The target is a UPF0033 domain-containing protein from Gammaproteobacteria.

Target sequence: MSSEPLEIDARGLMCPLPLLRLKKALVSVEVGERVRILATDPAARLDFGVFLEQAGHLQITCEEHGEWLCFVIEKGPKTS

Starting antibody Fv, numbered sequentially along each chain: VH: DVQLQESGPSLVKPSQTLSLTCSVTGDSIKRDDWSWIRKFPGNRLEYMGYVSYLGRIYYNPSLKSRISITRDTSKNQYYLDLNSVTTEDTATYYCANDLDDYWGQGTLVTVSA VL: DIVLTQSPATLSVTPGNSVSLSCRASQSVSNSLHWYQQKSHESPRLLIKFVTYSASGIPSRFSGSGSGTDFTLSINSVETEDFGMYFCQQEKGEPATFGGGTKLEIK

In silico complex, binder last:
């Protein structure tokens, strides 16, 4: 049975809530698993980008759907 | 291992400010997000707010006019101030790190004349 | 605010039997539904996050299911250490809210 990414709907939430939801989802999955997060806050693209770089996670895609964004993120290996 | 401990007065008079400290050991508070949650008599839980690792603040809208959450990274502590308290603010107050499920033991604060 | 209604308010069970606890949301919370346990004189403990993901160190007898507005926490073969309060929490809306709890007690 194929596995779908854990999907987090953060649309309608403003900074800093979307990033908090993303972090919580990423600690809930295993390395190599993916999370999908939906956001309307225009700051999300930059906020997620900075966090993912610092935490070692990989942004797989970011799709624009008019007024909202859909990110797919893969959990990277934990660093000390 | 990470430990959190609430400290502050157990009795506060109505109209005063309730002030609590959460002391964190075993990890640096500047690397994570930290929250306050309270449990009223009758087992009702309320998420009060948090401070992010970047120092950004979120408050529950129902408390926004009365609540202040701050931190002092040099002391590895973060704080709750709740202004203009009433008897309805009587609760057990918890500091917590929701990401890794670390909680303090909780401190009962009674608001009474 | 999104209201979470938990039922039953109290559930009496003999150890070894299985139970299901219900959490119903006033509007869709998507997958952002979590379950906590709180035993007497203890802090809350996260059991299940995002409906079905077990928290670290949680026994496999705990599982979650549901979607949207209707969610269930299942406990297979209840052990004596499982008695206490169980709360659901949603983080879809602002603010995050908790259900009123279900007390699991020995029959």
């Amino acid at each position: 049975m194929s596995s779908e990414p854990l999907e987090i709907d953060a649309r309608g939430l403003m900074c800093p809530l979307p990033l908090l939801r993303l972090k919580k989802a990423l600690v809930s999955v295993e390395v190599g698993e993916r999370v999908r997060i939906l956001a309307t806050d225009p700051a999300a693209r930059l906020d997620f980008g900075v966090f993912l770089e610092q935490a070692g996670h990989l942004q797989i895609t970011c799709e624009e759907h008019g007024e909202w964004l859909c990110f797919v993120i893969e959990k990277g290996p934990k660093t000390s | 291992d990470v430990q959190l401990q609430e400290s502050g007065p157990s009795l506060v008079k109505p109209s005063q400010t309730l002030s609590l400290t959460c002391s964190v050991t075993g990890d640096s508070i500047k690397r994570d997000d930290w929250s306050w949650i309270r449990k009223f008599p009758g087992n009702r839980l309320e998420y009060m707010g948090y401070v992010s690792y970047l120092g950004r603040i979120y408050y529950n809208p129902s408390l926004k006019s009365r609540i202040s959450i701050t931190r002092d990274t040099s002391k590895n502590q973060y704080y709750l101030d709740l202004n203009s308290v009433t008897t309805e603010d009587t609760a057990t107050y918890y500091c917590a790190n929701d990401l890794d499920d670390y909680w303090g033991q909780g401190t009962l604060v009674t608001v009474s004349a | 605010d999104i209201v979470l209604t938990q039922s039953p308010a109290t559930l009496s069970v003999t150890p070894g039997n299985s139970v299901s606890l219900s959490c119903r949301a006033s509007q869709s919370v998507s997958n952002s539904l979590h379950w906590y346990q709180q035993k007497s004189h203890e802090s809350p403990r996260l059991l299940i996050k995002f409906v079905t993901y077990s928290a670290s160190g949680i026994p496999s007898r705990f599982s979650g299911s549901g979607s949207g507005t209707d969610f269930t926490l299942s406990i297979n073969s209840v052990e004596t250490e499982d008695f206490g309060m169980y709360f659901c929490q949603q983080e879809k809306g602002e603010p995050a809210t908790f259900g009123g709890g279900t007390k699991l007690e020995i029959k």

All structures and outcomes here are computed predictions, untested by experiment.

## Variant 1

The starting design is the first reference. Its heavy-chain Leu99, in CDR-H3, rests against target Lys23 and Lys24. Would Leu99Val outcompete it for the target?

Prediction: Yes, plausibly it would, and it becomes the reference. Valine keeps both contacts and adds target Val27, although light-chain Tyr53 loses target Val29. A compact, branched side chain probably fits this helical surface better.

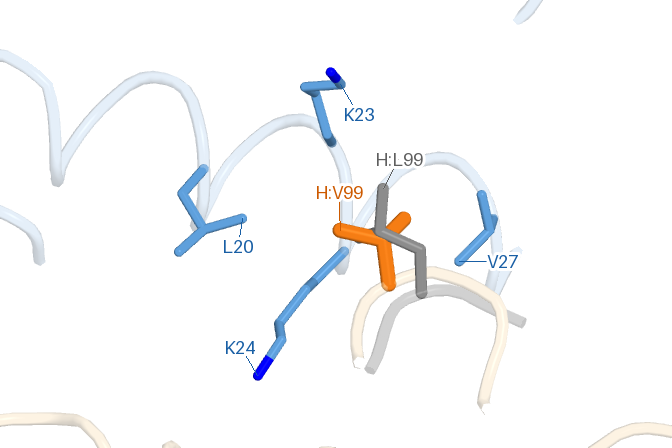
Heavy-chain Leu99Val near target Lys23, Lys24 and Val27, with the old side chain gray, the new orange and target residues blue. These views use one predicted model apiece and draw its polar contacts as dashes; a bond that most other predictions lack is treated as absent in the text.

## Variant 2

Heavy-chain Ile29 has no lasting target contact. Light-chain Glu91, in CDR-L3, forms salt bridges with target Arg21 and Lys24. Would Ile29Val/Glu91Asp likely compromise the antibody's hold?

Prediction: Unlikely; the hold would probably tighten, and both mutations are kept. Aspartate preserves both bridges, while Val29 makes no steady contact. Heavy-chain Tyr53 gains target Phe51, and light-chain Glu94 gains target Leu17. These additions may help, but neither mutation can be credited alone.

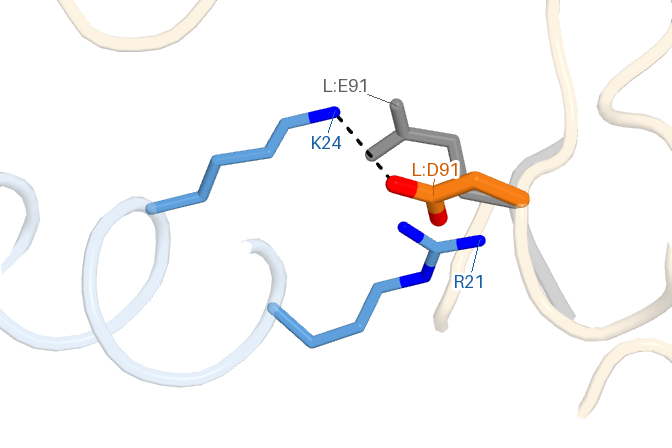
Light-chain Glu91Asp beside target Arg21 and Lys24.

## Variant 3

Heavy-chain Tyr53, in CDR-H2, touches target Phe51 and hydrogen-bonds to target Gln54. Light-chain Lys92 pairs with target Asp9. Is binding lower or higher after Tyr53Met/Lys92Ala?

Prediction: Neither; it is essentially the same, so the reference stands. The hydrogen bond and salt bridge disappear, but methionine meets target Leu19, Lys23 and Phe51. Heavy-chain Asp32 also pairs with target Lys23, and heavy-chain Leu54 reaches target Asp47 and Val50. Gains and losses may cancel.

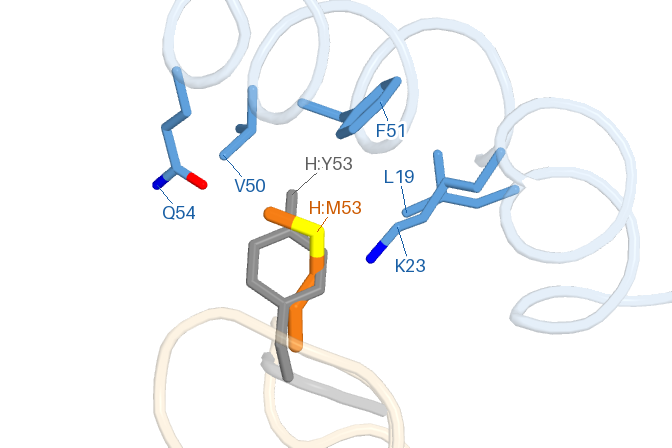
Heavy-chain Tyr53Met among target Leu19, Lys23, Phe51 and Gln54.

## Variant 4

Light-chain Tyr53, in CDR-L2, lies against target Leu6 and Ser28. Light-chain Asp91 bridges target Arg21 and Lys24, and its backbone hydrogen-bonds to that arginine. Would Tyr53Arg/Asp91Pro outcompete the reference?

Prediction: No, plausibly it would lose by a wide margin, and it is dropped. Arginine retains only target Leu6. Proline touches target Arg21 but loses the hydrogen bond and both bridges. Leaving two positive charges without this partner is probably costly, despite new light-chain contacts with target Lys24.

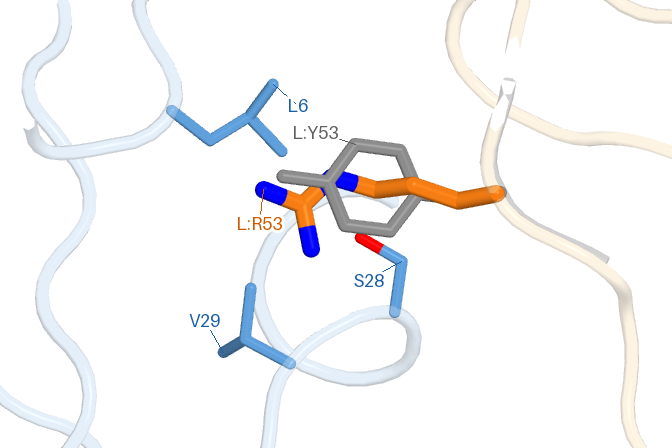
Light-chain Tyr53Arg near target Leu6, Ser28 and Val29.

## Variant 5

Heavy-chain Ile57, in CDR-H2, only grazes target Pro16. Would Ile57Leu likely weaken the hold?

Prediction: Unlikely; the hold probably stays the same, and isoleucine remains. Leucine is equally peripheral, though heavy-chain Tyr53 picks up target Lys23. Exchanging similar side chains at the margin seems to matter little.

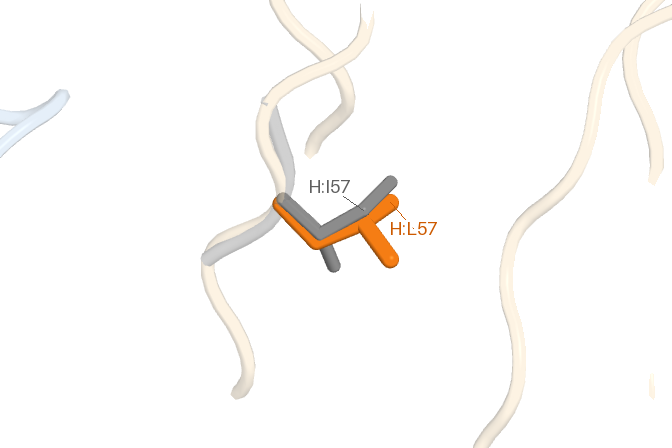
Heavy-chain Ile57Leu, with no target residue near enough to draw.

## Variant 6

Light-chain Phe50, in CDR-L2, covers target Leu6, Ile8, Lys24, Ala25 and Ser28. Is binding lower or higher after Phe50Asp?

Prediction: Lower, so phenylalanine stays. Aspartate reaches only target Leu6, and heavy-chain Val99 loses target Val27. A small, charged group is probably poor cover for this largely nonpolar patch between strand and helix, even with a lysine nearby.

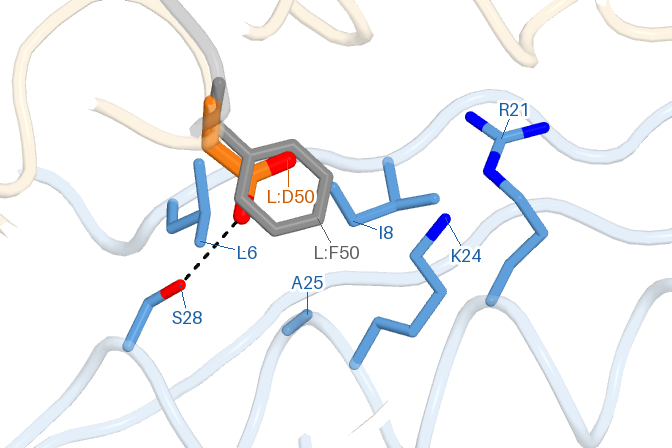
Light-chain Phe50Asp facing target Leu6, Ile8, Lys24, Ala25 and Ser28.

## Variant 7

Heavy-chain Arg56, in CDR-H2, lies along target Cys15 and Pro16 and pairs with target Asp47. Light-chain Tyr53 touches target Leu6 and Ser28. Would Arg56Tyr/Tyr53His outcompete the reference?

Prediction: No, plausibly it would lose, and neither mutation is kept. Both new rings preserve the packing, but neutral tyrosine cannot replace the salt bridge to target Asp47. That is the likeliest cause, although histidine may contribute.

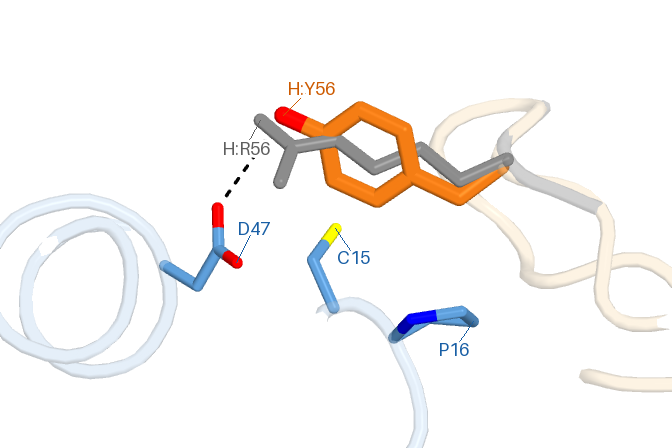
Heavy-chain Arg56Tyr near target Cys15, Pro16 and Asp47.

## Variant 8

Light-chain Tyr53 still contacts target Leu6 and Ser28. Would Tyr53Arg by itself likely compromise the hold?

Prediction: Unlikely; the hold probably stays the same, and the reference is unchanged. Arginine keeps target Leu6 and trades packing against target Ser28 for a hydrogen bond to its backbone. This tolerance points to light-chain Asp91Pro as the main problem in variant 4.

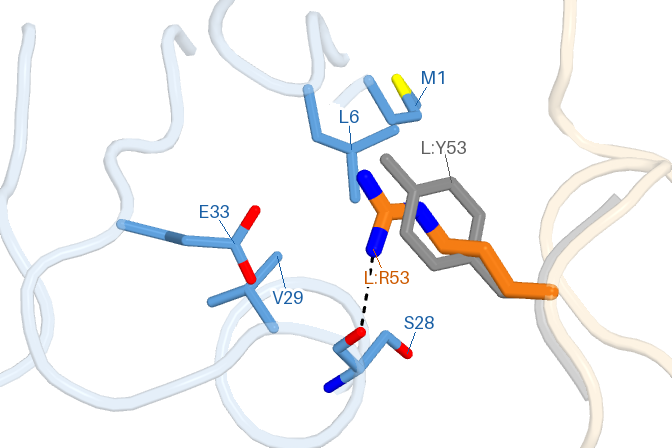
Light-chain Tyr53Arg near target Leu6, Ser28 and Glu33.

## Variant 9

Heavy-chain Asp98, in CDR-H3, makes only marginal contact with target Lys24. Is binding lower or higher after Asp98Glu?

Prediction: Higher, making this the new reference. Glutamate forms a salt bridge with target Lys24 and lies against target Leu20, while heavy-chain Arg56 adds packing with target Asp47. The extra methylene probably brings the negative charge within reach of the lysine.

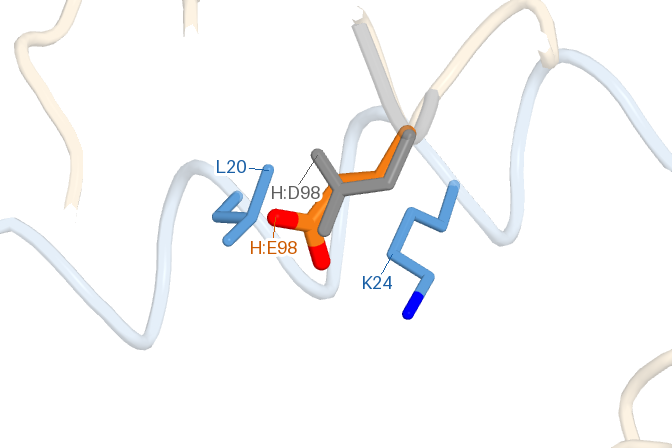
Heavy-chain Asp98Glu beside target Leu20 and Lys24.

## Variant 10

Heavy-chain Ser52, in CDR-H2, brushes target Pro16, and light-chain Tyr53 meets target Leu6 and Ser28. Would Ser52Asp/Tyr53Arg outcompete the reference?

Prediction: Yes, plausibly it would, and both mutations carry forward. Arginine again hydrogen-bonds to the backbone of target Ser28, while aspartate remains peripheral. Heavy-chain Tyr53 gains target Leu19 but loses its bond to target Gln54. Arginine alone was neutral earlier, suggesting that aspartate or the combination matters, but the contacts offer no clear explanation.

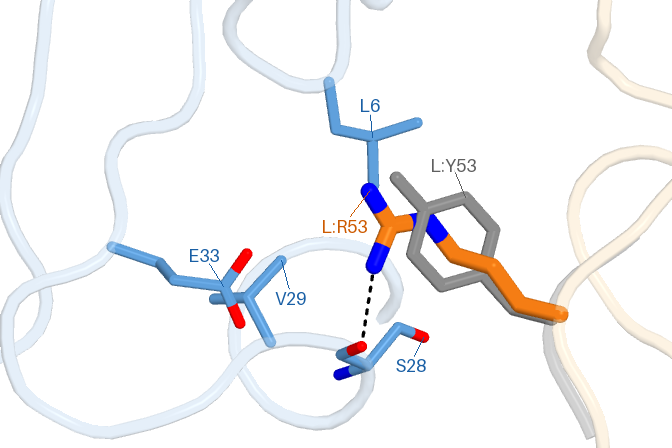
Light-chain Tyr53Arg near target Leu6, Ser28, Val29 and Glu33.

## Variant 11

Heavy-chain Asp52 skims target Pro16, and light-chain Glu94, in CDR-L3, rests on target Leu17. Would Asp52Ile/Glu94Val likely compromise the hold?

Prediction: Yes, likely severely, so both are discarded. Isoleucine presses against target Pro16, but valine scarcely reaches target Leu13 and Leu17. Heavy-chain Tyr50 loses its bond to the target Pro16 backbone, and heavy-chain Glu98 loses target Leu20. The bulkier isoleucine may displace its neighbours, though either mutation could be responsible.

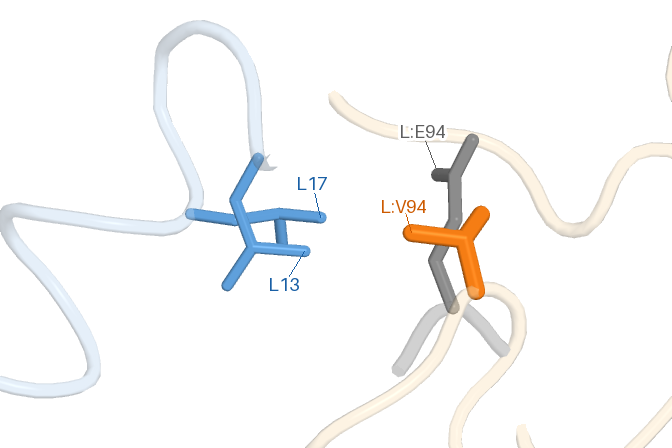
Light-chain Glu94Val near target Leu13 and Leu17.

## Variant 12

Heavy-chain Asp33, in CDR-H1, pairs with target Lys23, and heavy-chain Glu98 with target Lys24. Is binding lower or higher after Asp33Gly/Glu98Arg?

Prediction: Much lower, and the reference stands. Both salt bridges vanish. Glycine hardly reaches the target, while arginine touches target Leu20 but brings a positive charge close to target Arg21. Lost attraction and added repulsion probably combine against this basic helix, in unknown proportions.

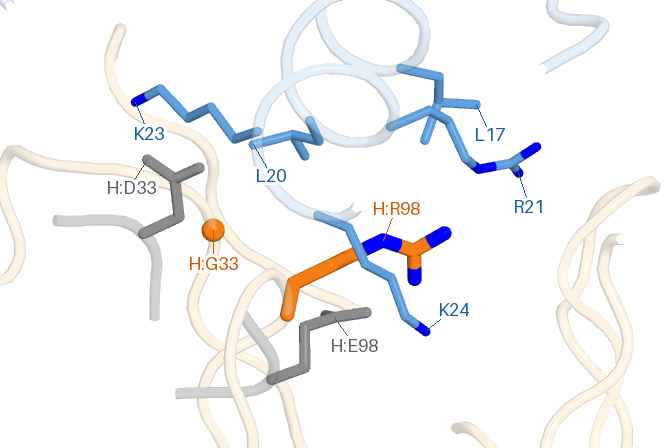
Heavy-chain Asp33Gly/Glu98Arg facing target Leu20, Arg21, Lys23 and Lys24.

## Variant 13

Heavy-chain Tyr50, in CDR-H2, contacts target Pro16, Leu17 and Leu20 and hydrogen-bonds to the proline's backbone. Light-chain Ser32, in CDR-L1, hydrogen-bonds to target Arg21. Would Tyr50Phe/Ser32Gly outcompete the reference?

Prediction: Plausibly not; they look evenly matched, so nothing changes. Both hydrogen bonds are lost, but phenylalanine keeps the ring's nonpolar contacts. That packing seems to matter more than either hydroxyl.

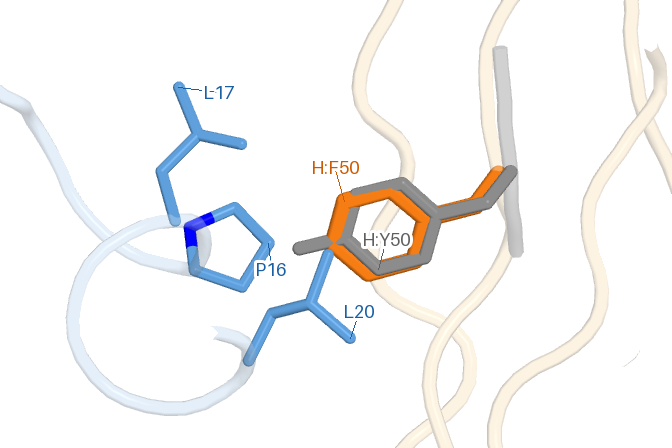
Heavy-chain Tyr50Phe against target Pro16, Leu17 and Leu20.

## Variant 14

Heavy-chain Tyr58, in CDR-H2, leans on target Leu17, while heavy-chain Val99 meets target Lys23, Lys24 and Val27. Would Tyr58Trp/Val99Pro likely weaken the hold?

Prediction: Yes, likely so, and the pair is dropped. Tryptophan keeps target Leu17. Proline touches target Leu20 and Lys23 but gives up Lys24 and Val27, and heavy-chain Glu98 loses target Leu20. Proline's constrained backbone may reshape the loop.

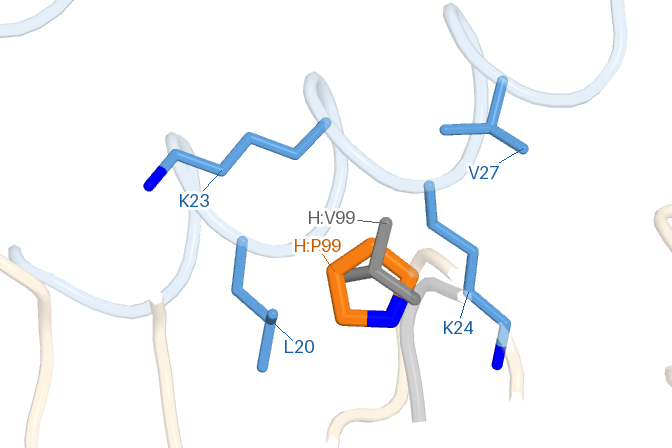
Heavy-chain Val99Pro near target Leu20, Lys23, Lys24 and Val27.

## Variant 15

Light-chain Asp91 forms salt bridges with target Arg21 and Lys24. Is binding lower or higher after the reversion Asp91Glu?

Prediction: Neither; it is essentially the same, and aspartate stays. Glutamate keeps both bridges and adds packing against target Lys24. Charge appears to matter more than length here, so the gain in variant 2 may owe little to the shorter acid.

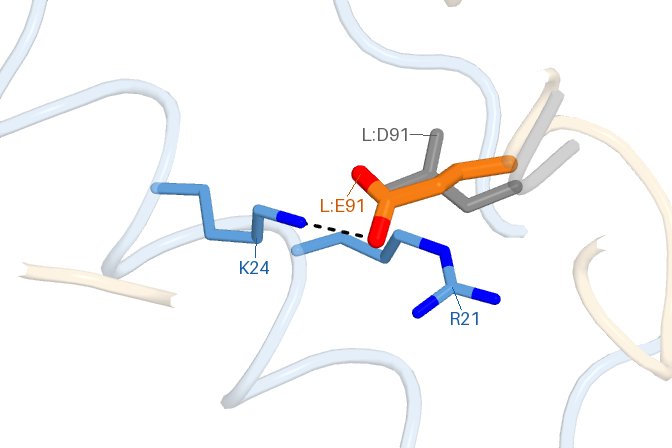
Light-chain Asp91Glu beside target Arg21 and Lys24.

## Variant 16

Heavy-chain Tyr58 contacts target Leu17. Would Tyr58Trp alone outcompete the reference?

Prediction: Plausibly not; they look evenly matched, and tyrosine remains. The larger ring touches the same leucine and nothing new. This implicates heavy-chain Val99Pro in the loss seen in variant 14.

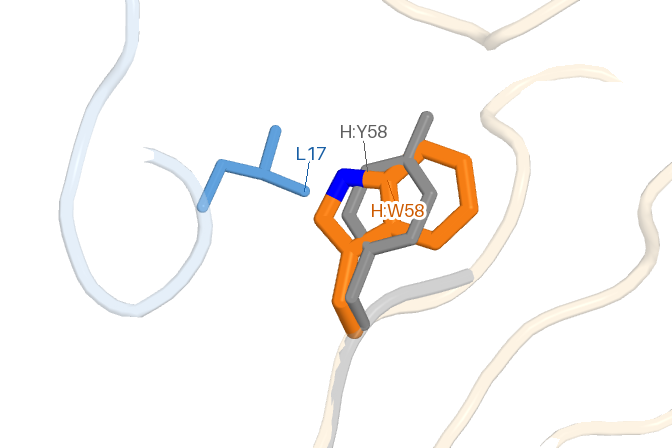
Heavy-chain Tyr58Trp beside target Leu17.

## The resulting design

Variant 10 is the best overall, with a confidently modelled interface and far better predicted binding than the start. It carries heavy-chain Ile29Val/Ser52Asp/Asp98Glu/Leu99Val and light-chain Tyr53Arg/Glu91Asp.

Final sequence: VH: DVQLQESGPSLVKPSQTLSLTCSVTGDSVKRDDWSWIRKFPGNRLEYMGYVDYLGRIYYNPSLKSRISITRDTSKNQYYLDLNSVTTEDTATYYCANEVDDYWGQGTLVTVSA VL: DIVLTQSPATLSVTPGNSVSLSCRASQSVSNSLHWYQQKSHESPRLLIKFVTRSASGIPSRFSGSGSGTDFTLSINSVETEDFGMYFCQQDKGEPATFGGGTKLEIK

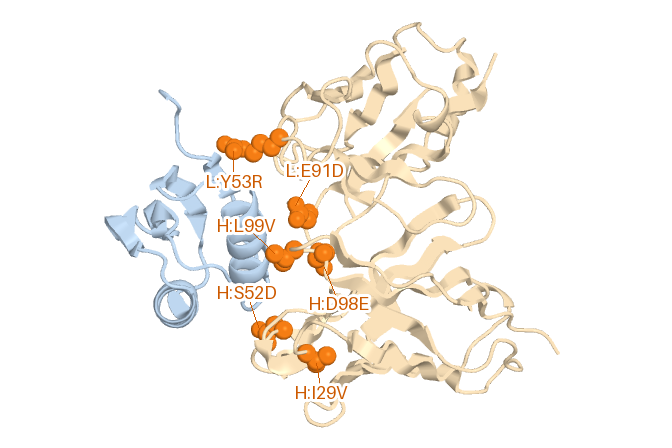
The final complex, with the target pale blue, the antibody pale orange and side chains that differ from the start as orange spheres.

## What this target wants

The predictions favor acids facing the target's basic helix: heavy-chain Asp33 for Lys23, heavy-chain Glu98 for Lys24, and either acid at light-chain 91 for Arg21 and Lys24. Heavy-chain Arg56 supplies the opposite charge for target Asp47.

They also favor nonpolar cover: light-chain Phe50 over target Leu6, Ile8 and Ala25, compact heavy-chain Val99 beside target Val27, and aromatic rings at heavy-chain 50 and 58 around target Pro16, Leu17 and Leu20. Light-chain 53 tolerates tyrosine or arginine.

The models argue against aspartate at light-chain 50 and proline at light-chain 91 or heavy-chain 99. With less certainty, because the mutations came in pairs, they disfavor removing or reversing the charges at heavy-chain 33, 56 and 98, and making heavy-chain 52 and light-chain 94 hydrophobic together.